The target is a YCII-related domain-containing protein from Actinomycetes.

Target sequence: MDFVLLIHGDEMLWDAFSESERTRMAEAHRQFGRAMVMAGVKVKYGAGLTRSREGKLVRPDGPAVAGPYAVGREQIGGIWIIEVKSAEEAEAWARKMPYAPGDIVEVRPCDPTA

Starting minibinder sequence: SKKRSTKKDRKVYLKVKRIIKKELEEAGDDVDDNLKYKLYQLVVDNKKYLTEEEFEELVSIIES

Predicted starting complex, target first:
């Protein structure tokens, strides 16, 4: 079963990170991905996202405009797509992810028919 | 995985090694973490055909 792990957090807290803190978090996430694969989890994708202000909102018949989609400090900052045997397994892995202060991981099953 | 390598196991190791090196060469400057996860998965999927030393070598190639 495929699950998305969506990292939600406070962009102002992320902006307050020093360069060394950013580097340590990036490495911690790489190690988390590696640990999942070594445990037999199929890691289909992992990525950190840029800040929401760098995103674009696109309609089929208009120009792209700057994001975020929903105004506020809390935004999506990263994503994992993993294949595990159950929601309980996905949640167990989400608890082991590196968290910045205020981060929350949303675990959502992928629709196998989409 | 302390099992002795058989002739068939050795062929699996060589094939996996060749695939890893080819993928890394083809990606060149475009090697990223997602390619590495794909390649780690290839090694893990074939773990039962690999000695511990071969497993560690293949992982090391991906990380280099």
């Amino acid at each position: 079963m495929d699950f998305v792990l969506l990292i939600h957090g406070d962009e102002m807290l992320w902006d307050a990170f020093s360069e060394s803190e950013r580097t340590r978090m990036a490495e911690a996430h790489r190690q988390f991905g590696r640990a999942m694969v070594m445990a037999g989890v199929k890691v289909k994708y992992g990525a950190g996202l840029t800040r929401s202000r760098e995103g674009k909102l696109v309609r089929p018949d208009g120009p792209a405009v700057a994001g975020p989609y929903a105004v506020g400090r809390e935004q999506i900052g990263g994503i994992w797509i993993i294949e595990v045997k159950s929601a309980e397994e996905a949640e167990a892995w989400a608890r082991k992810m590196p968290y910045a202060p205020g981060d929350i991981v949303e675990v959502r099953p992928c629709d196998p028919t989409a | 995985s302390k099992k002795r390598s058989t002739k068939k196991d050795r062929k699996v190791y060589l094939k996996v090694k060749r695939i890893i090196k080819k993928e890394l060469e083809e990606a060149g400057d475009d090697v990223d973490d997602n390619l590495k996860y794909k390649l780690y998965q290839l090694v893990v999927d074939n773990k039962k055909y690999l000695t511990e030393e071969e497993f560690e070598e293949l992982v090391s190639i991906i990380e280099s």

All structures and binding outcomes here are computed predictions, and none has been tested by experiment.

The binder's Tyr40, on helix 2, rests against the target's Arg34, Val37 and Met38. What does Y40E do?

Result: The design is predicted to bind better and becomes the baseline. Glu40 still touches target Val37 and Met38 and forms a salt bridge with target Arg30. That arginine also pairs with binder Asp33 and now lies against binder Lys36. An acid plausibly suits this arginine-bearing helix, though charge need not be the whole reason.

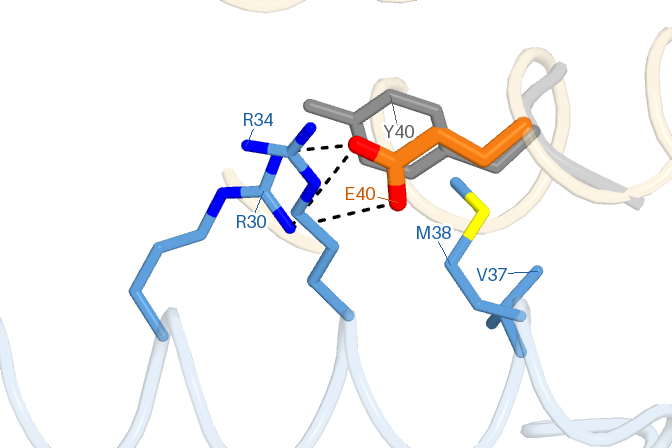
Y40E, with the old side chain in gray, the new one in orange, and target Arg30, Arg34, Val37 and Met38 in blue. Throughout, dashed lines are the polar contacts of just the one model drawn; the text follows the consensus of the predictions, so the two can differ.

Binder Lys36 touches target Arg30, putting like charges close together. How does K36W fare?

Result: It scores far below the baseline. Trp36 still touches Arg30, but the arginine loses its salt bridges to binder Asp33 and Glu40 and its contact with binder Tyr37. The bulky ring probably disrupts more than it gains by relieving repulsion.

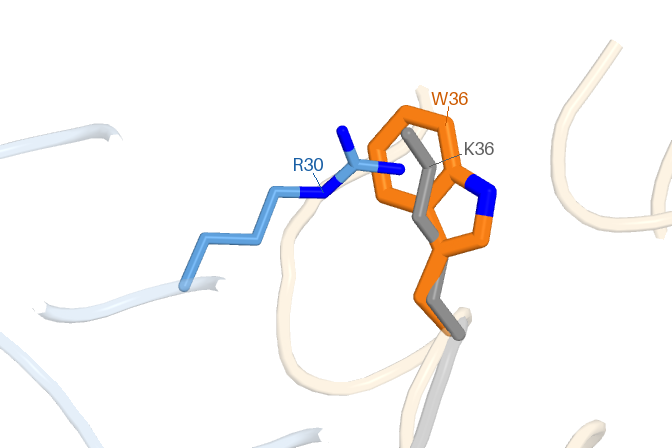
K36W beside target Arg30.

Binder Asp33 lies against target Arg30 and pairs with its charge. Does D33L help or hurt?

Result: The change is expected to hurt. Leu33 keeps the contact but cannot form the salt bridge, and a greasy side chain may be a poor neighbor for the charged arginine.

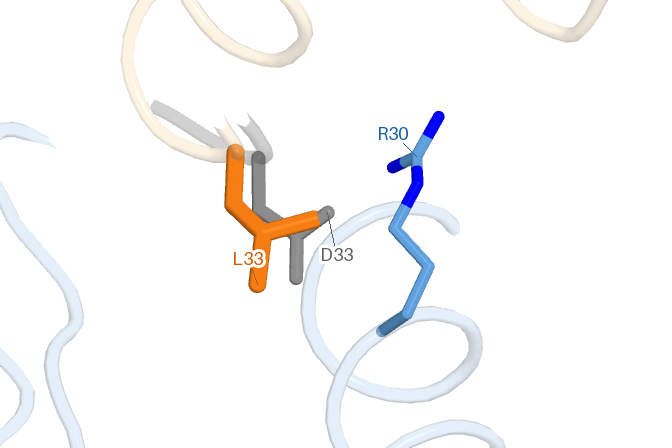
D33L with target Arg30.

What about V44M, where the binder's valine meets target Val37 and Met38?

Result: Predicted binding is about the same, so valine stays. Met44 touches the same residues. Binder Glu40 gains contact with target Arg34, while binder Asp33 loses its salt bridge and binder Phe55 leaves target Met38. The longer side chain seems to fit without adding anything.

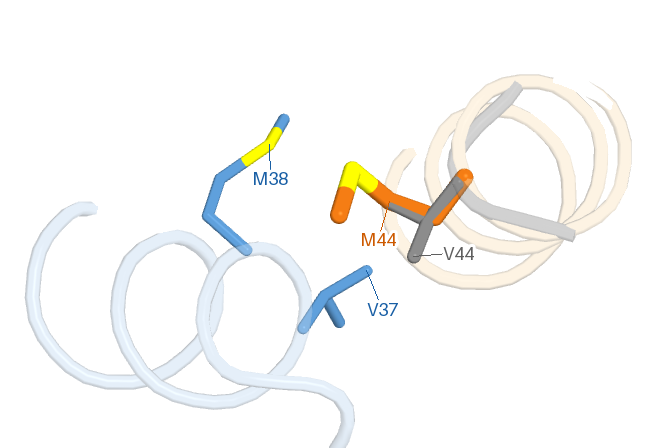
V44M next to target Val37 and Met38.

Binder Asn34 sits against Tyr45 on a target strand and hydrogen-bonds to the backbone of the neighboring Gly46. What follows from N34A?

Result: The design is expected to be a much weaker binder. Ala34 makes no lasting contact, binder Tyr37 loses target Val43, and binder Glu40 loses target Val37. The asparagine probably anchors helix 2 against the strand.

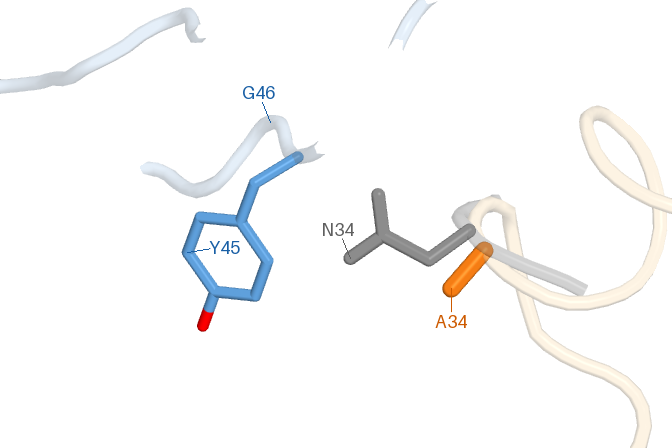
N34A with target Tyr45 and Gly46.

The ring of binder Tyr37 nestles among the target's Arg30, Gly33, Val37, Val43 and Trp80. How does Y37R compare?

Result: The predicted effect is strongly negative. Arg37 keeps these neighbors except Arg30, which also parts from binder Lys36 and Glu40. Binder Gln41 reaches target Val43 and binder Asp45 pairs with target Lys42, without making up the loss. A positive charge likely sits poorly in a largely nonpolar pocket beside another arginine.

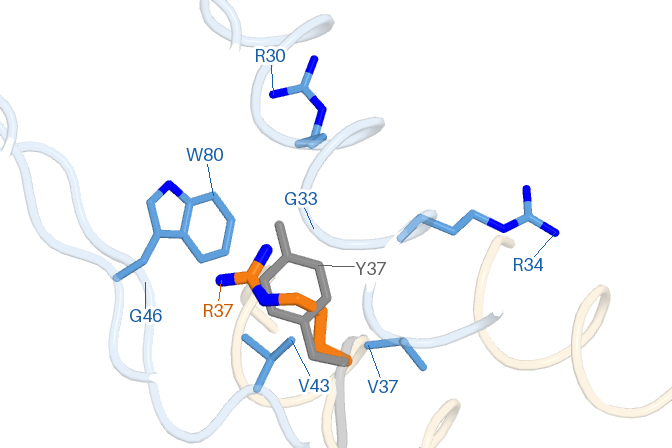
Y37R among target Arg30, Gly33, Arg34, Val37, Val43, Gly46 and Trp80.

Binder Glu40 pairs with target Arg30 and touches target Val37 and Met38. What happens with E40H?

Result: This design is predicted to bind far worse. His40 keeps the nonpolar contacts but lacks the salt bridge, and Arg30 also loses its pairing with binder Asp33 and its contact with binder Lys36. Taken with the original tyrosine, this suggests that rings fit poorly here.

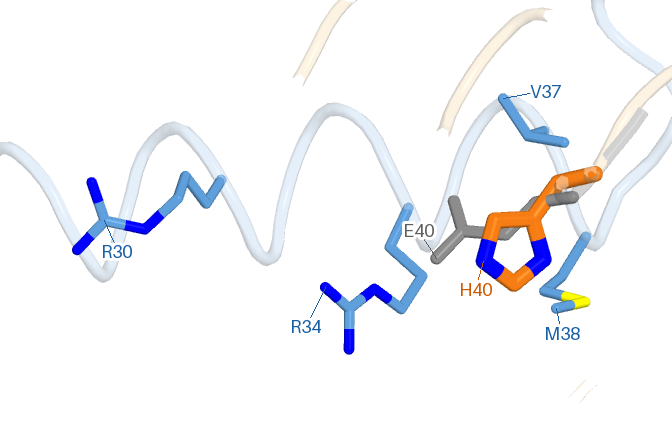
E40H near target Arg30, Arg34, Val37 and Met38.

Where binder Asn34 meets target Tyr45 and the Gly46 backbone, what is the effect of N34Y?

Result: It is expected to hurt greatly. Tyr34 still touches Tyr45, but its hydrogen bond goes to the backbone of target Lys44. Since alanine also fares badly, the site appears to need asparagine's particular reach and its bond to Gly46.

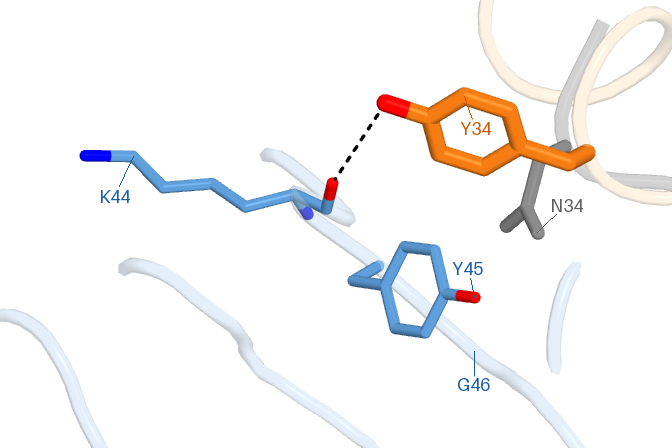
N34Y alongside target Lys44, Tyr45 and Gly46.

E40D shortens the binder acid that reaches target Arg30, Val37 and Met38. How does that affect the prediction?

Result: The design scores below the baseline. Asp40 pairs with target Arg34 instead and keeps Met38 but not Val37, while binder Lys36 and Tyr37 lose touch with Arg30. Charge alone seems insufficient, and the shorter side chain may cover the helix less well.

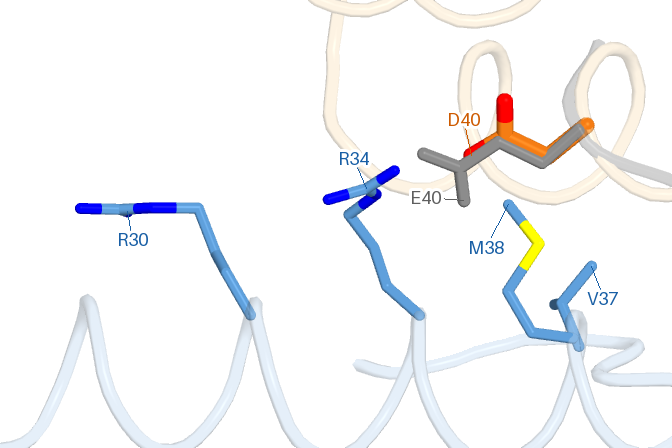
E40D with target Arg30, Arg34, Val37 and Met38.

What does Y37I do, given that the binder's tyrosine spans target Arg30, Gly33, Val37, Val43 and Trp80?

Result: A much weaker binder is expected. Ile37 reaches only Val43 and Trp80. Binder Glu40 shifts its packing from target Val37 to Arg34, and binder Asp33 loses its salt bridge, although binder Asp45 gains one with target Lys42. Being nonpolar is apparently not enough: the broad ring probably serves to link the target's helix and strands.

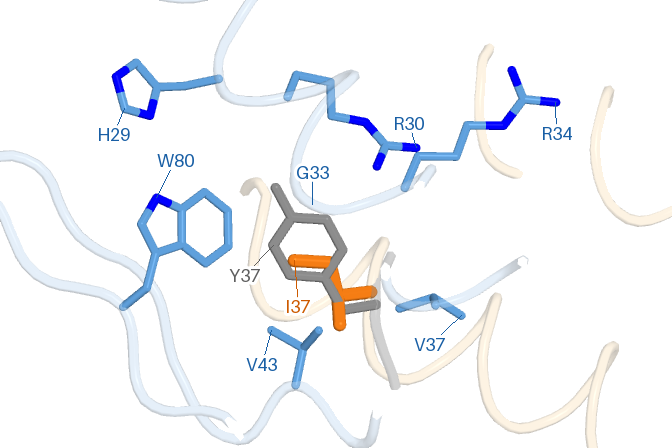
Y37I among target His29, Arg30, Gly33, Arg34, Val37, Val43 and Trp80.

On the binder's helix 3, Phe55 leans on target Met38. How does F55I turn out?

Result: It scores about level with the baseline and is not kept. Ile55 only grazes Met38, and binder Glu40 trades contact with that methionine for target Arg34. The phenylalanine's contact appears dispensable.

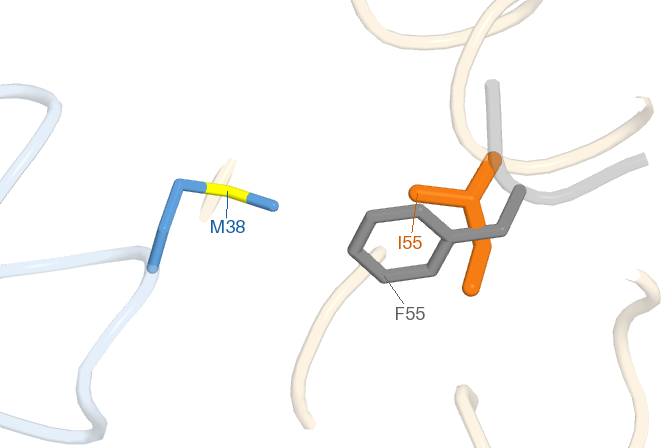
F55I beside target Met38.

E40V puts a small, branched side chain where binder Glu40 meets target Arg30, Val37 and Met38. Which way does the prediction go?

Result: The predicted effect is negative. Val40 touches only Val37, and Arg30 also loses its ties to binder Asp33 and Lys36. Valine may be too small to repay the lost interactions through packing.

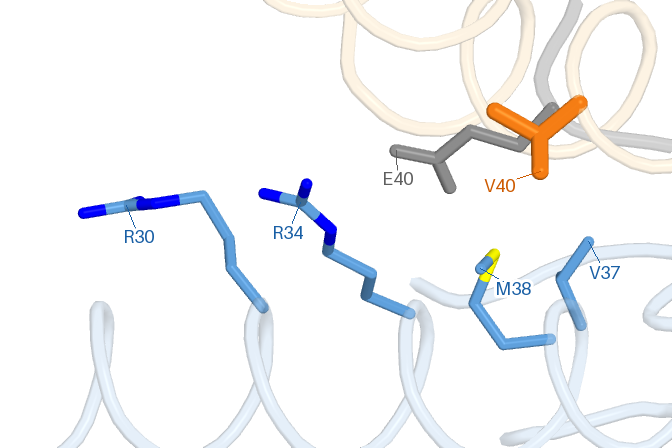
E40V near target Arg30, Arg34, Val37 and Met38.

And E40I, replacing the same binder glutamate that lies against target Val37 and Met38 and pairs with target Arg30?

Result: Predicted binding is essentially unchanged, and Glu40 stays. Ile40 touches only Val37, with the same losses around Arg30 as valine, so the contacts do not explain why the two differ. The salt bridge is evidently not indispensable, perhaps because extra nonpolar bulk can compensate.

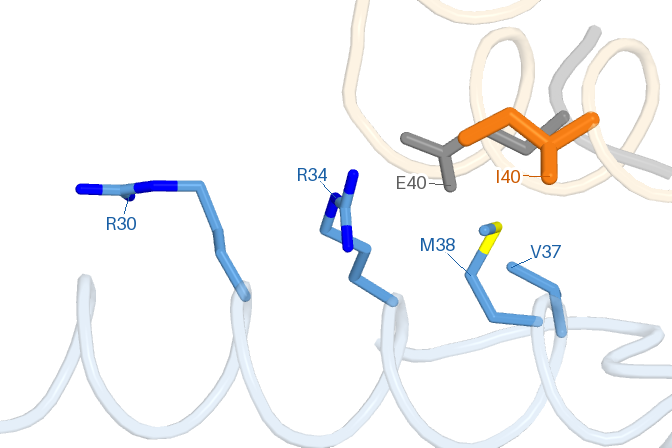
E40I with target Arg30, Arg34, Val37 and Met38.

Binder Val59, on helix 3, touches target Met38. What comes of V59L?

Result: The design is expected to be a stronger binder and becomes the baseline, carrying Y40E with it. Leu59 rests on Met38, which binder Phe55 no longer touches. Binder Glu40 gives up target Val37 but gains packing and a salt bridge with target Arg34. Leucine's longer reach may settle the helices so that the glutamate can engage both arginines.

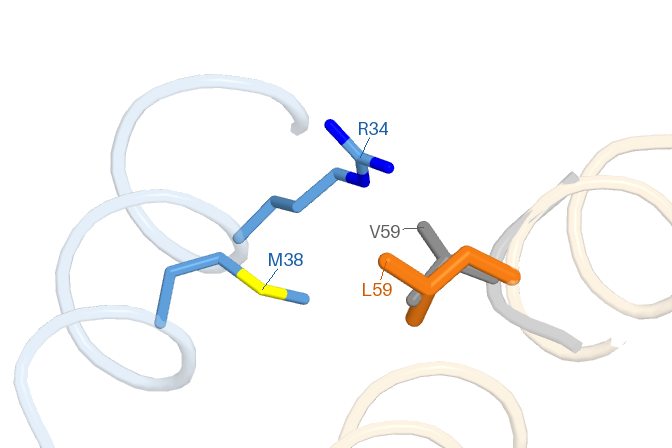
V59L next to target Arg34 and Met38.

Ser64, at the binder's C terminus, has no stable contact with the target. Does S64Q matter?

Result: The predicted effect is neutral, and serine stays. Gln64 likewise finds no steady partner, which probably explains the outcome, although binder Val44 loses contact with target Val37.

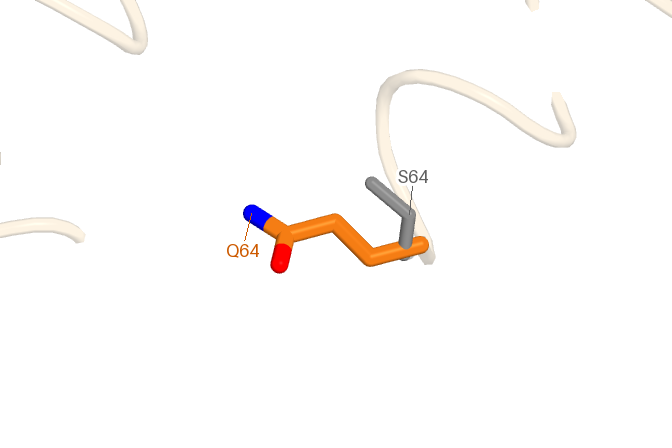
S64Q, with no target residue near enough to be drawn.

Binder Asp33 touches target Arg30 and forms a salt bridge with it. How does D33N fare?

Result: It is predicted to bind about as well as the baseline, which remains in place. Asn33 keeps the contact without the salt bridge. Set beside leucine's poorer showing on the earlier baseline, this suggests that a small polar side chain matters more here than charge.

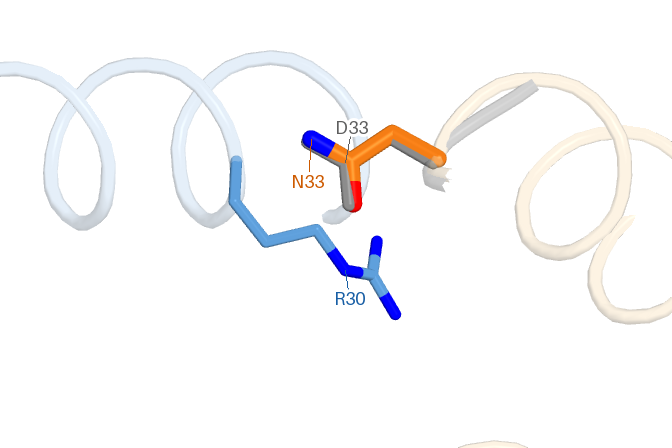
D33N beside target Arg30.

The best design overall combines Y40E and V59L and is predicted to bind far better than the start, with a confidently modelled interface.

Final sequence: SKKRSTKKDRKVYLKVKRIIKKELEEAGDDVDDNLKYKLEQLVVDNKKYLTEEEFEELLSIIES

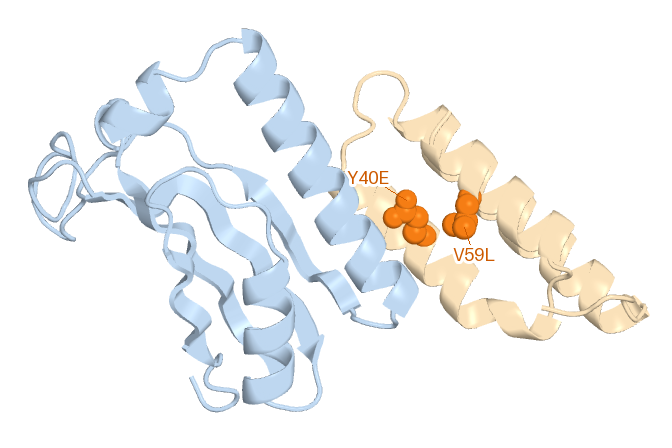
The final complex, with the target in pale blue, the binder in pale orange, and the side chains changed by Y40E and V59L as orange spheres.

The predictions favor a binder anchored by Asn34 and Tyr37 on helix 2. Position 34 calls for a compact side chain that hydrogen-bonds to the target's Gly46 backbone, and position 37 for an aromatic ring stretching from the target's helix to its Val43 and Trp80. Every replacement tried at either position carries a large predicted cost.

Facing target Arg30 and Arg34, they favor glutamate at binder position 40, though isoleucine scores similarly when tried before V59L, and a small polar residue, aspartate or asparagine, at binder position 33. Around target Met38 they favor nonpolar binder side chains, with leucine ahead of valine at 59 and some freedom at 44 and 55.

The predictions argue against tryptophan in place of binder Lys36, leucine at 33, arginine or isoleucine at 37, alanine or tyrosine at 34, and rings or short side chains at 40.